# Nanobody variants against beta-microseminoprotein

A methionine on a loop of archosaur beta-microseminoprotein, our target, lay against both CDR1 and CDR3 of the starting nanobody. Every structure and outcome here was computed rather than measured, with each effect judged by comparing predicted interfaces.

The target sequence: MKTFLACLLVLSVSVTASNASCYVLPLNPVKRGDEIIGSYDMKGEPHEFNSQWKTEDCLECSCSKFGISCCTTYARPVNFDEEKCVSIFNNTACAYEVVEKADHSKTCEVHEWVG

The starting nanobody: EVQLVESGGGLVQPGGSLRLSCAASGRISSVIAEAWYRQAPGKGRELVAGISVDGSTNYADSVKGRFTISRDNAKNTLYLQMNSLRPEDTAVYYCAAVVREDTQDDEDILHFGLYWGQGTLVTVSS

Predicted complex (target, then binder):
């Protein structure tokens, strides 16, 4: 029951497109004996193949035999009332929030998201 | 647009030293990470040394104790001091940076880019 509900909640995640910013680091093999088991990232941290992680810069990274791929995880709001509302990036949530300039506890309607 | 330009490569005898430089320019909001990679003939590009924004460093096992990565923030320049060079260190050396690009004016877009220099050749002749 709870497992099924968790799967349904995951399915509500919006697909982002076009404005995602991505890069791929070359494979820098992490070896165990003669076997390549993953790649080092640019900071020299080892990551095994098929692992995924998020960075403090709101990038989602994954490791495969092609290297380490990192992409932004958020969409940018467009088409909202810019006279009454402001777009603010919430680093903890890794997402933009559109709120009233007069009261940041009140959200604004966003008609279009890019990302 | 961000540009990285390496310099300091050349021909050196085994046991010798070289200092590589990488000058960065362009509209950079922040630097996430910087590194030196190298590519020997017929091989893939491998990480040599990296430096994080907080100054912590990392090194490939093959160069640990011989190479030192450093950064001069005033000159916006990344360095690789290479000591006790070996023929196995012969490669084209590339600097790389993951940066957050500064977007124009009213667009607060967080874009990240991986940039590479053109490379500088280091030859260690036996």
């Amino acid at each position: 029951m709870k497992t099924f509900l968790a799967c349904l909640l995951v399915l509500s995640v919006s697909v982002t497109a076009s404005n995602a910013s991505c890069y791929v680091l070359p494979l820098n093999p992490v070896k165990r004996g003669d076997e390549i088991i993953g790649s080092y990232d640019m900071k020299g941290e080892p990551h095994e193949f098929n692992s995924q992680w998020k960075t403090e810069d709101c990038l989602e990274c994954s490791c495969s035999k092609f290297g380490i791929s990192c992409c932004t995880t958020y969409a940018r709001p467009v088409n909202f009332d810019e006279e009454k509302c402001v777009s603010i990036f919430n680093n903890t949530a890794c997402a933009y929030e559109v709120v009233e300039k007069a009261d940041h506890s009140k959200t604004c309607e966003v008609h279009e998201w890019v990302g | 647009e961000v540009q990285l330009v390496e310099s300091g490569g050349g021909l050196v005898q085994p046991g010798g030293s070289l200092r590589l430089s990488c000058a960065a320019s362009g509209r950079i909001s922040s630097v996430i990470a910087e590194a030196w990679y190298r590519q020997a003939p017929g091989k893939g590009r491998e990480l040599v040394a990296g430096i994080s924004v907080d100054g912590s460093t990392n090194y490939a096992d093959s160069v640990k104790g011989r190479f030192t990565i450093s950064r001069d923030n005033a000159k916006n320049t990344l360095y690789l001091q290479m000591n006790s060079l070996r023929p196995e260190d012969t490669a084209v050396y590339y600097c790389a940076a993951v940066v957050r690009e500064d977007t124009q004016d009213d667009e607060d877009i967080l874009h990240f880019g991986l940039y590479w220099g053109q490379g500088t050749l280091v030859t260690v002749s036996s």

Numbering ran sequentially along each chain, without an antibody scheme. That methionine, target Met42, met binder Ala33, Ala35 and Val98. Nearby, target Tyr23 lay against binder Val98, Phe112 and Leu114, all in CDR3. This nanobody was the first working design, and each variant was compared with the working design of its time.

1. I32Y/E34W/F112M/L114F was predicted to diminish binding. Binder Phe112 had rested against target Tyr23, Asp57, Leu59 and Thr72, and binder Leu114 against target Tyr23 and Leu25. The variant could not be placed reliably. Reshaping this largely hydrophobic patch may have been costly, but so may the two bulkier CDR1 side chains.

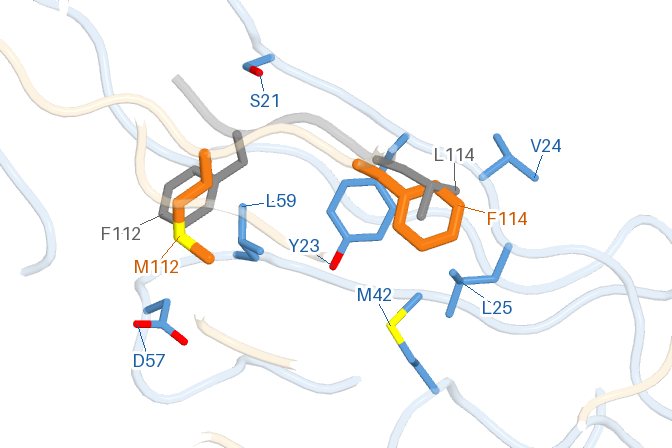
F112M and L114F are shown near target Tyr23, Leu25 and Leu59, with old side chains gray, new ones orange and target residues blue. The close-ups each come from a single predicted structure, whose polar contacts are dashed; the text follows the consensus of the predictions, so the two can differ.

2. With G50F/A97D/D108Q/F112K, predicted binding was essentially unchanged. The nanobody sat differently: its Lys112 only grazed target Val24, while Phe50 in CDR2 reached target Leu25 and Met42. One hydrophobic contact may have made up for another. The starting sequence remained the working design.

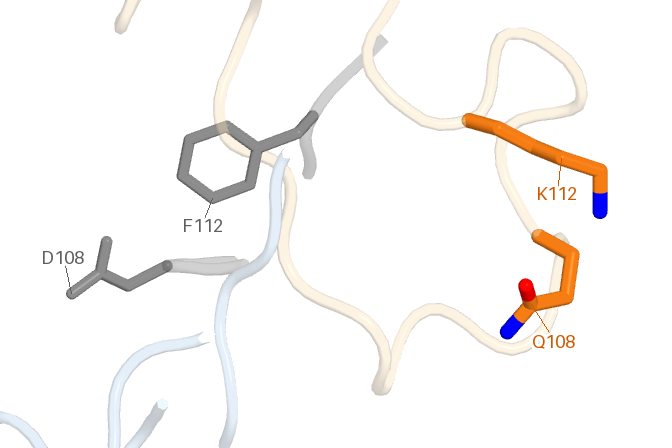
F112K and D108Q are shown with the earlier binder laid onto the variant's pose.

3. I32L/N58Y/E107N/D108Y was predicted to boost binding. In CDR3, Asp108 had merely brushed the target, whereas Tyr108 lay against target Pro77 and hydrogen-bonded to its backbone. In CDR2, Tyr58 gave up the asparagine's hydrogen bond to the backbone of target Lys43 but still covered Lys43 and Gly44. Binder Leu32 kept the contact with target Asp57, and Asn107 had no steady partner. The new anchor at 108 was a plausible cause, though not isolated. All four replacements were carried forward.

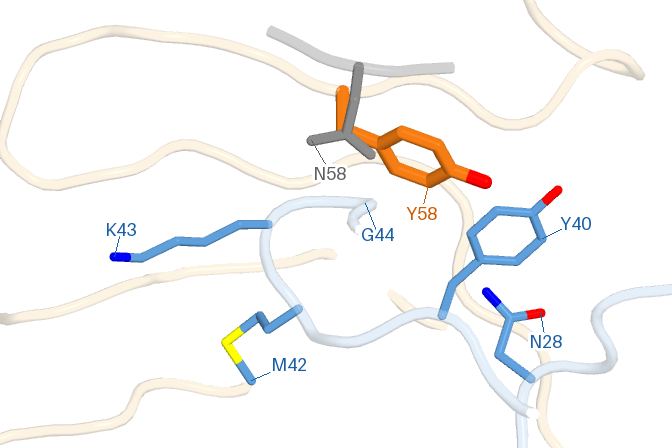
N58Y is shown beside target Met42, Lys43 and Gly44.

4. A33L/H111P/F112V/L114D sharply reduced predicted binding. No dependable pose emerged. The replacements removed the hydrogen bond from binder His111 to target Arg76, enlarged the side chain facing target Met42, shrank position 112, and put a charge where Leu114 had met target Tyr23 and Leu25. Burying a carboxylate is generally expensive, although any of the four could have contributed.

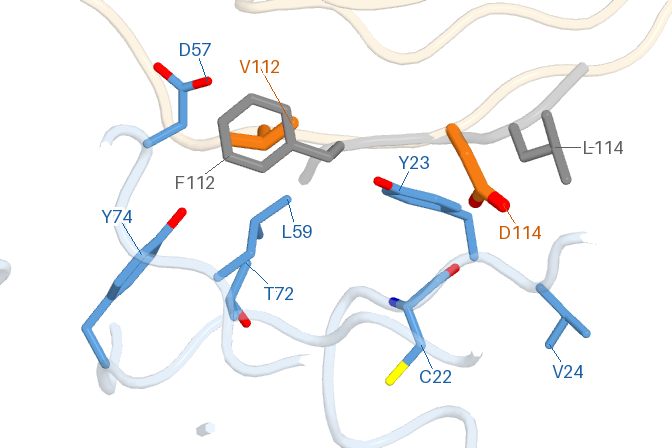
F112V and L114D are shown with target Tyr23, Leu59 and Thr72.

5. S52Y alone was predicted to diminish binding greatly. The small CDR2 serine had just reached target Lys43, and with tyrosine there the complex had no convincing arrangement. Perhaps the ring lacked room: a residue that makes little contact need not have space to grow.

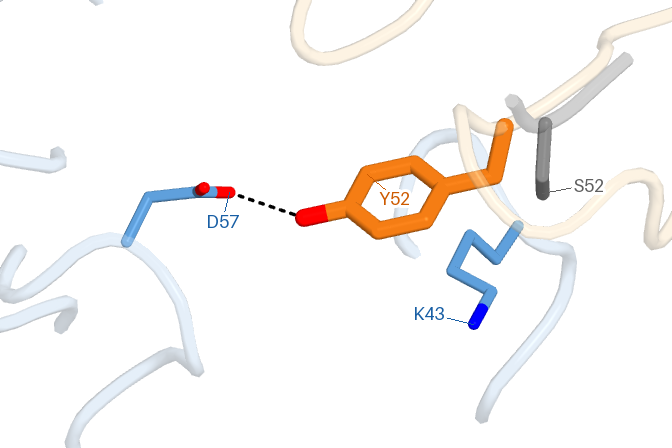
S52Y is shown near target Lys43 and Asp57.

6. For L32H/Y58K/H111Q/L114F, predicted binding was much reduced. All four original residues had touched the target, and the variant's placement was uncertain. Binder Lys58 would have brought a positive charge toward target Lys43, and Phe114 might have crowded target Tyr23 and Leu25, but these possibilities could not be separated.

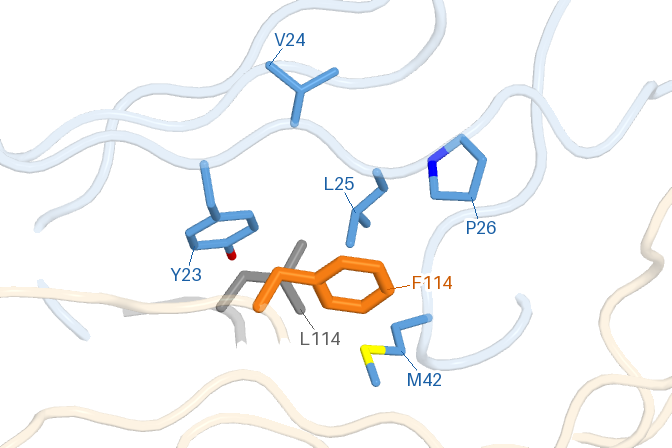
L114F is shown among target Tyr23, Leu25 and Pro26.

7. The single replacement H111P reduced predicted binding. The proline met target Tyr74 and Phe89, but the histidine's hydrogen bond to target Arg76 was gone. The nanobody shifted, gaining some contacts while its Ala33 left target Met42 and its Val98 left target Tyr23. Proline's constrained backbone may have redirected CDR3 at the expense of that central patch.

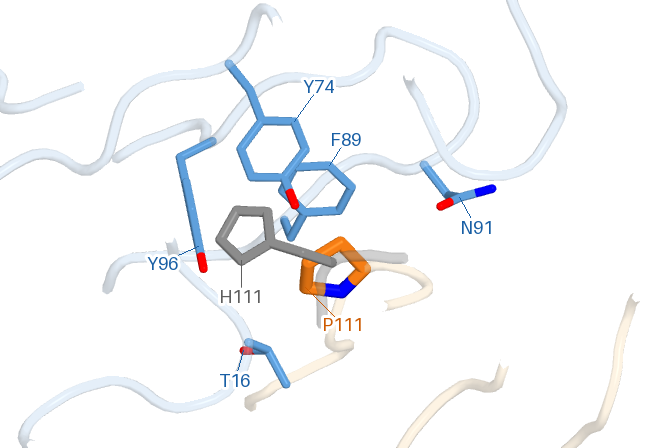
H111P is shown with target Tyr74, Phe89 and Tyr96.

8. L32Y/A35S/D105N/I109L was predicted to diminish binding. Binder Ile109 had made a backbone hydrogen bond to target Tyr96, which Leu109 scarcely reached. In CDR1, Tyr32 traded target Asp57 for Lys43 and Thr55, while Ser35 stayed against target Met42. Beta-branched isoleucine favors an extended backbone, so losing it may have mattered, as may the CDR1 changes.

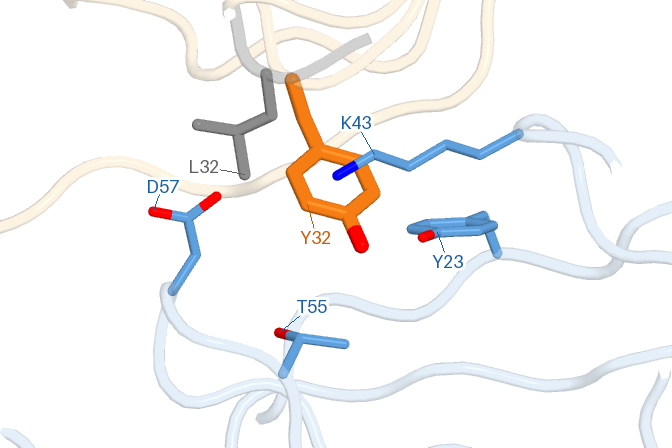
L32Y is shown near target Lys43, Thr55 and Asp57.

9. Predicted binding was improved by A33V/F112P. Binder Val33 offered target Met42 a larger hydrophobic surface, though Ala35 lost its contact there. Binder Pro112 kept only target Tyr23 from the phenylalanine's partners, yet binder Arg100 gained a hydrogen bond to the backbone of target Asp57. Better filling at 33, a better loop shape, or both could have been responsible. This became the working design.

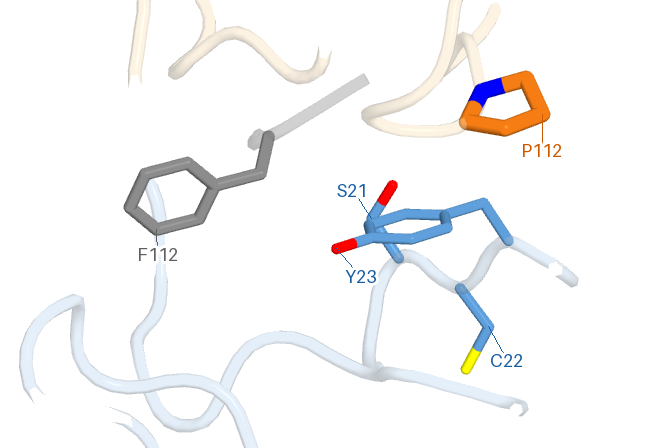
F112P is shown beside target Ser21, Cys22 and Tyr23.

10. S29G/T103R left predicted binding about the same. Binder position 29 had no steady contact either way. In CDR3, Thr103 had touched target Arg76 and Tyr96 and hydrogen-bonded to Ser87. The arginine instead lay on target Phe80, bonded to the Pro77 backbone and formed a salt bridge with Glu82. Even with another salt bridge, from binder Glu101 to target Arg76, the exchange seemed an even one, and it was not kept.

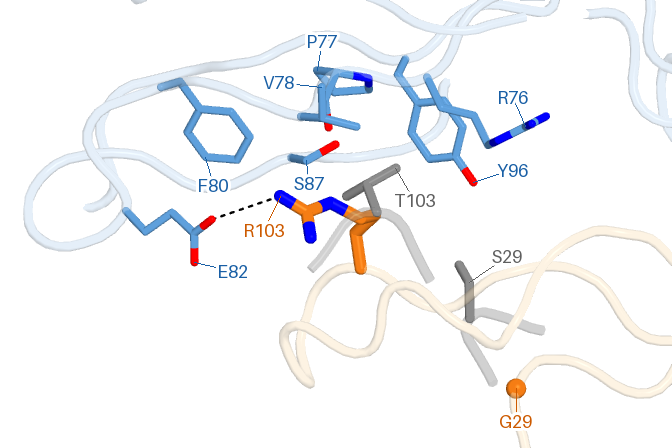
T103R and S29G are shown with target Arg76, Pro77, Phe80 and Glu82.

11. T103D/P112N/G113M/L114Y was predicted to diminish binding severely. Binder Pro112 and Leu114 had both leaned on target Tyr23, and the variant had no trustworthy pose. Replacing a neighboring proline and glycine could have altered the path of CDR3, while positions 103 and 114 gained charge and bulk respectively.

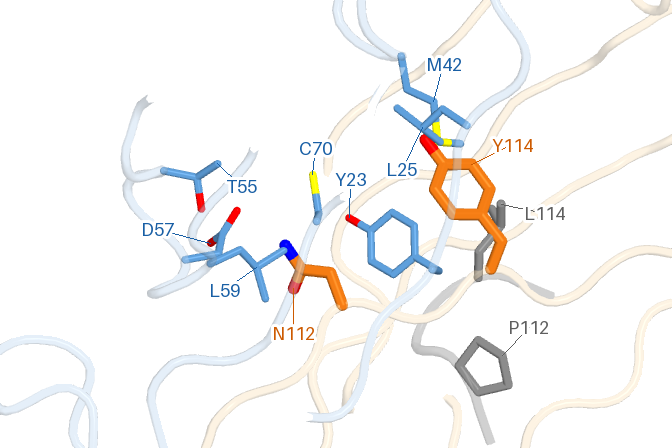
L114Y and P112N are shown near target Tyr23, Leu25 and Leu59.

12. With Y58Q/G113I, predicted binding was greatly reduced. The nanobody's position could not be settled. Glutamine removed the ring that had covered target Lys43 and Gly44. Binder Gly113 had made no steady contact, but may have allowed a backbone shape that isoleucine could not adopt.

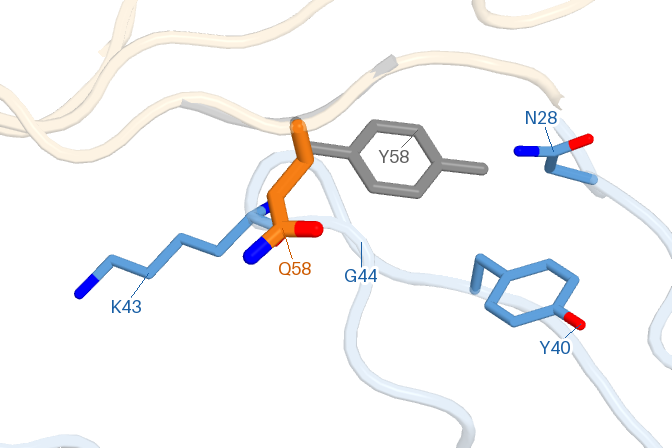
Y58Q is shown with target Tyr40, Lys43 and Gly44.

13. L110G was predicted to boost binding strongly. Neither leucine nor glycine made more than glancing contact from this CDR3 position. The gain appeared at binder Asn107, which now settled against target Ser87, with hydrogen bonds involving the backbone of each. Removing bulk or adding flexibility probably let the loop seat more closely. Gly110 joined the working design.

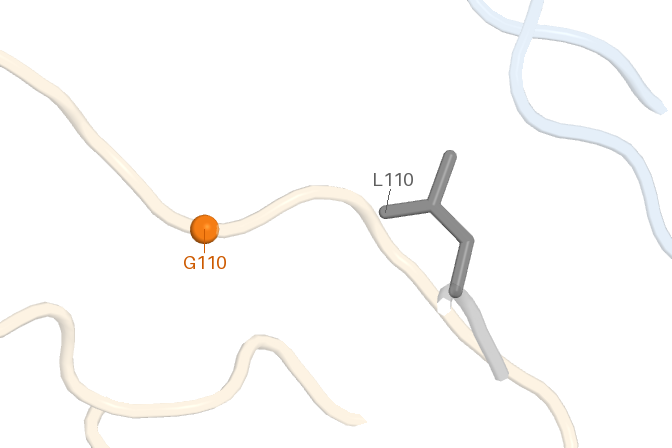
L110G is shown with the earlier binder laid onto the variant's pose.

14. Y58F/I109P reduced predicted binding steeply. Binder Phe58 still covered target Lys43 and Gly44. Binder Pro109 retained the backbone hydrogen bond to target Tyr96 and lay against it, but lost the isoleucine's contact with target Phe89, and binder Tyr108 parted from Tyr96. Those losses pointed toward the proline, without excluding a role for the missing hydroxyl at 58.

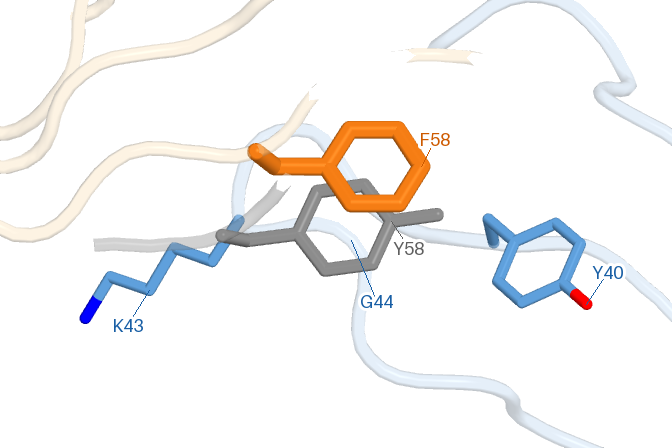
Y58F is shown beside target Tyr40, Lys43 and Gly44.

15. V33P/Y108F/I109P/H111A was predicted to diminish binding by a wide margin. Without a hydroxyl, binder Phe108 lost the hydrogen bond to target Pro77 and kept only Arg76. Binder Pro109 again missed target Phe89, and Ala111 hardly reached target Ser21, Thr72 and Tyr74, where the histidine had by now nestled. Binder Pro33 still met target Met42, so the damage seemed to lie mainly in CDR3.

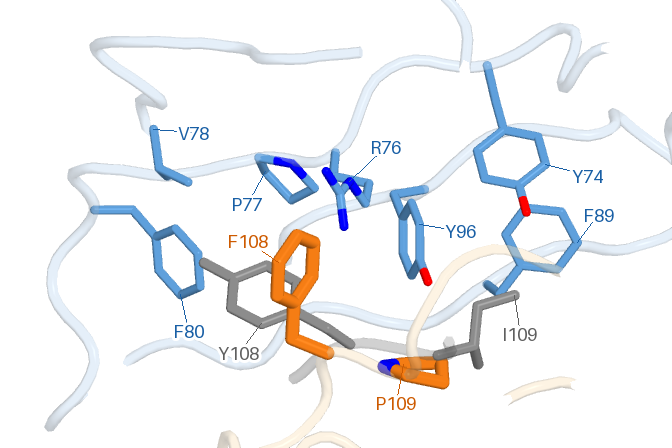
Y108F and I109P are shown with target Arg76, Pro77, Phe89 and Tyr96.

The best design overall was variant 13, carrying I32L/A33V/N58Y/E107N/D108Y/L110G/F112P. Its interface was modelled with confidence, and its predicted binding was greatly improved over the start.

Its sequence: EVQLVESGGGLVQPGGSLRLSCAASGRISSVLVEAWYRQAPGKGRELVAGISVDGSTYYADSVKGRFTISRDNAKNTLYLQMNSLRPEDTAVYYCAAVVREDTQDDNYIGHPGLYWGQGTLVTVSS

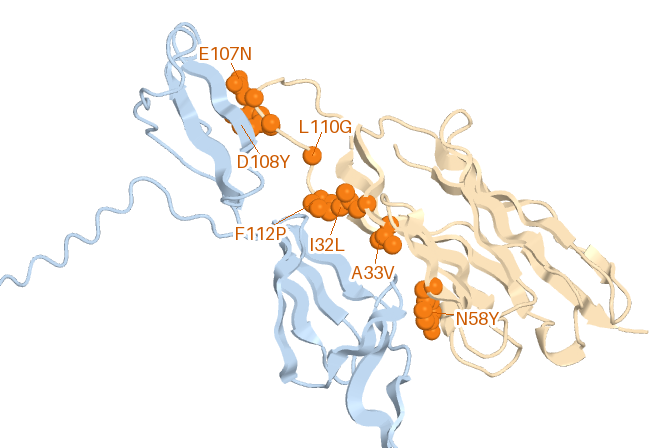
The whole final complex is shown with the target pale blue, the binder pale orange and side chains that differ from the start as orange spheres.

So what did this target want? Around target Met42, Tyr23 and Leu25, the predictions favored modest aliphatic side chains: binder Val33, Val98 and Leu114. Around these, binder Pro112 ended up against target Leu59, Leu32 and Arg100 met target Asp57, framework Tyr37 and Trp116 met target Pro26, and Tyr58 laid its ring over target Lys43 and Gly44.

Along CDR3, they favored packing combined with hydrogen bonds: Asn107 at target Ser87, Tyr108 at target Pro77, and Ile109 at target Phe89 and Tyr96. These went with glycine at binder position 110 and histidine at 111, beside target Thr72 and Tyr74.

The clearest things to avoid in the binder were tyrosine at 52 and proline at 111, each tested alone. Proline at 109 and replacements of Tyr58, Gly113 or Leu114 also went with poorer predicted binding, though always alongside other changes.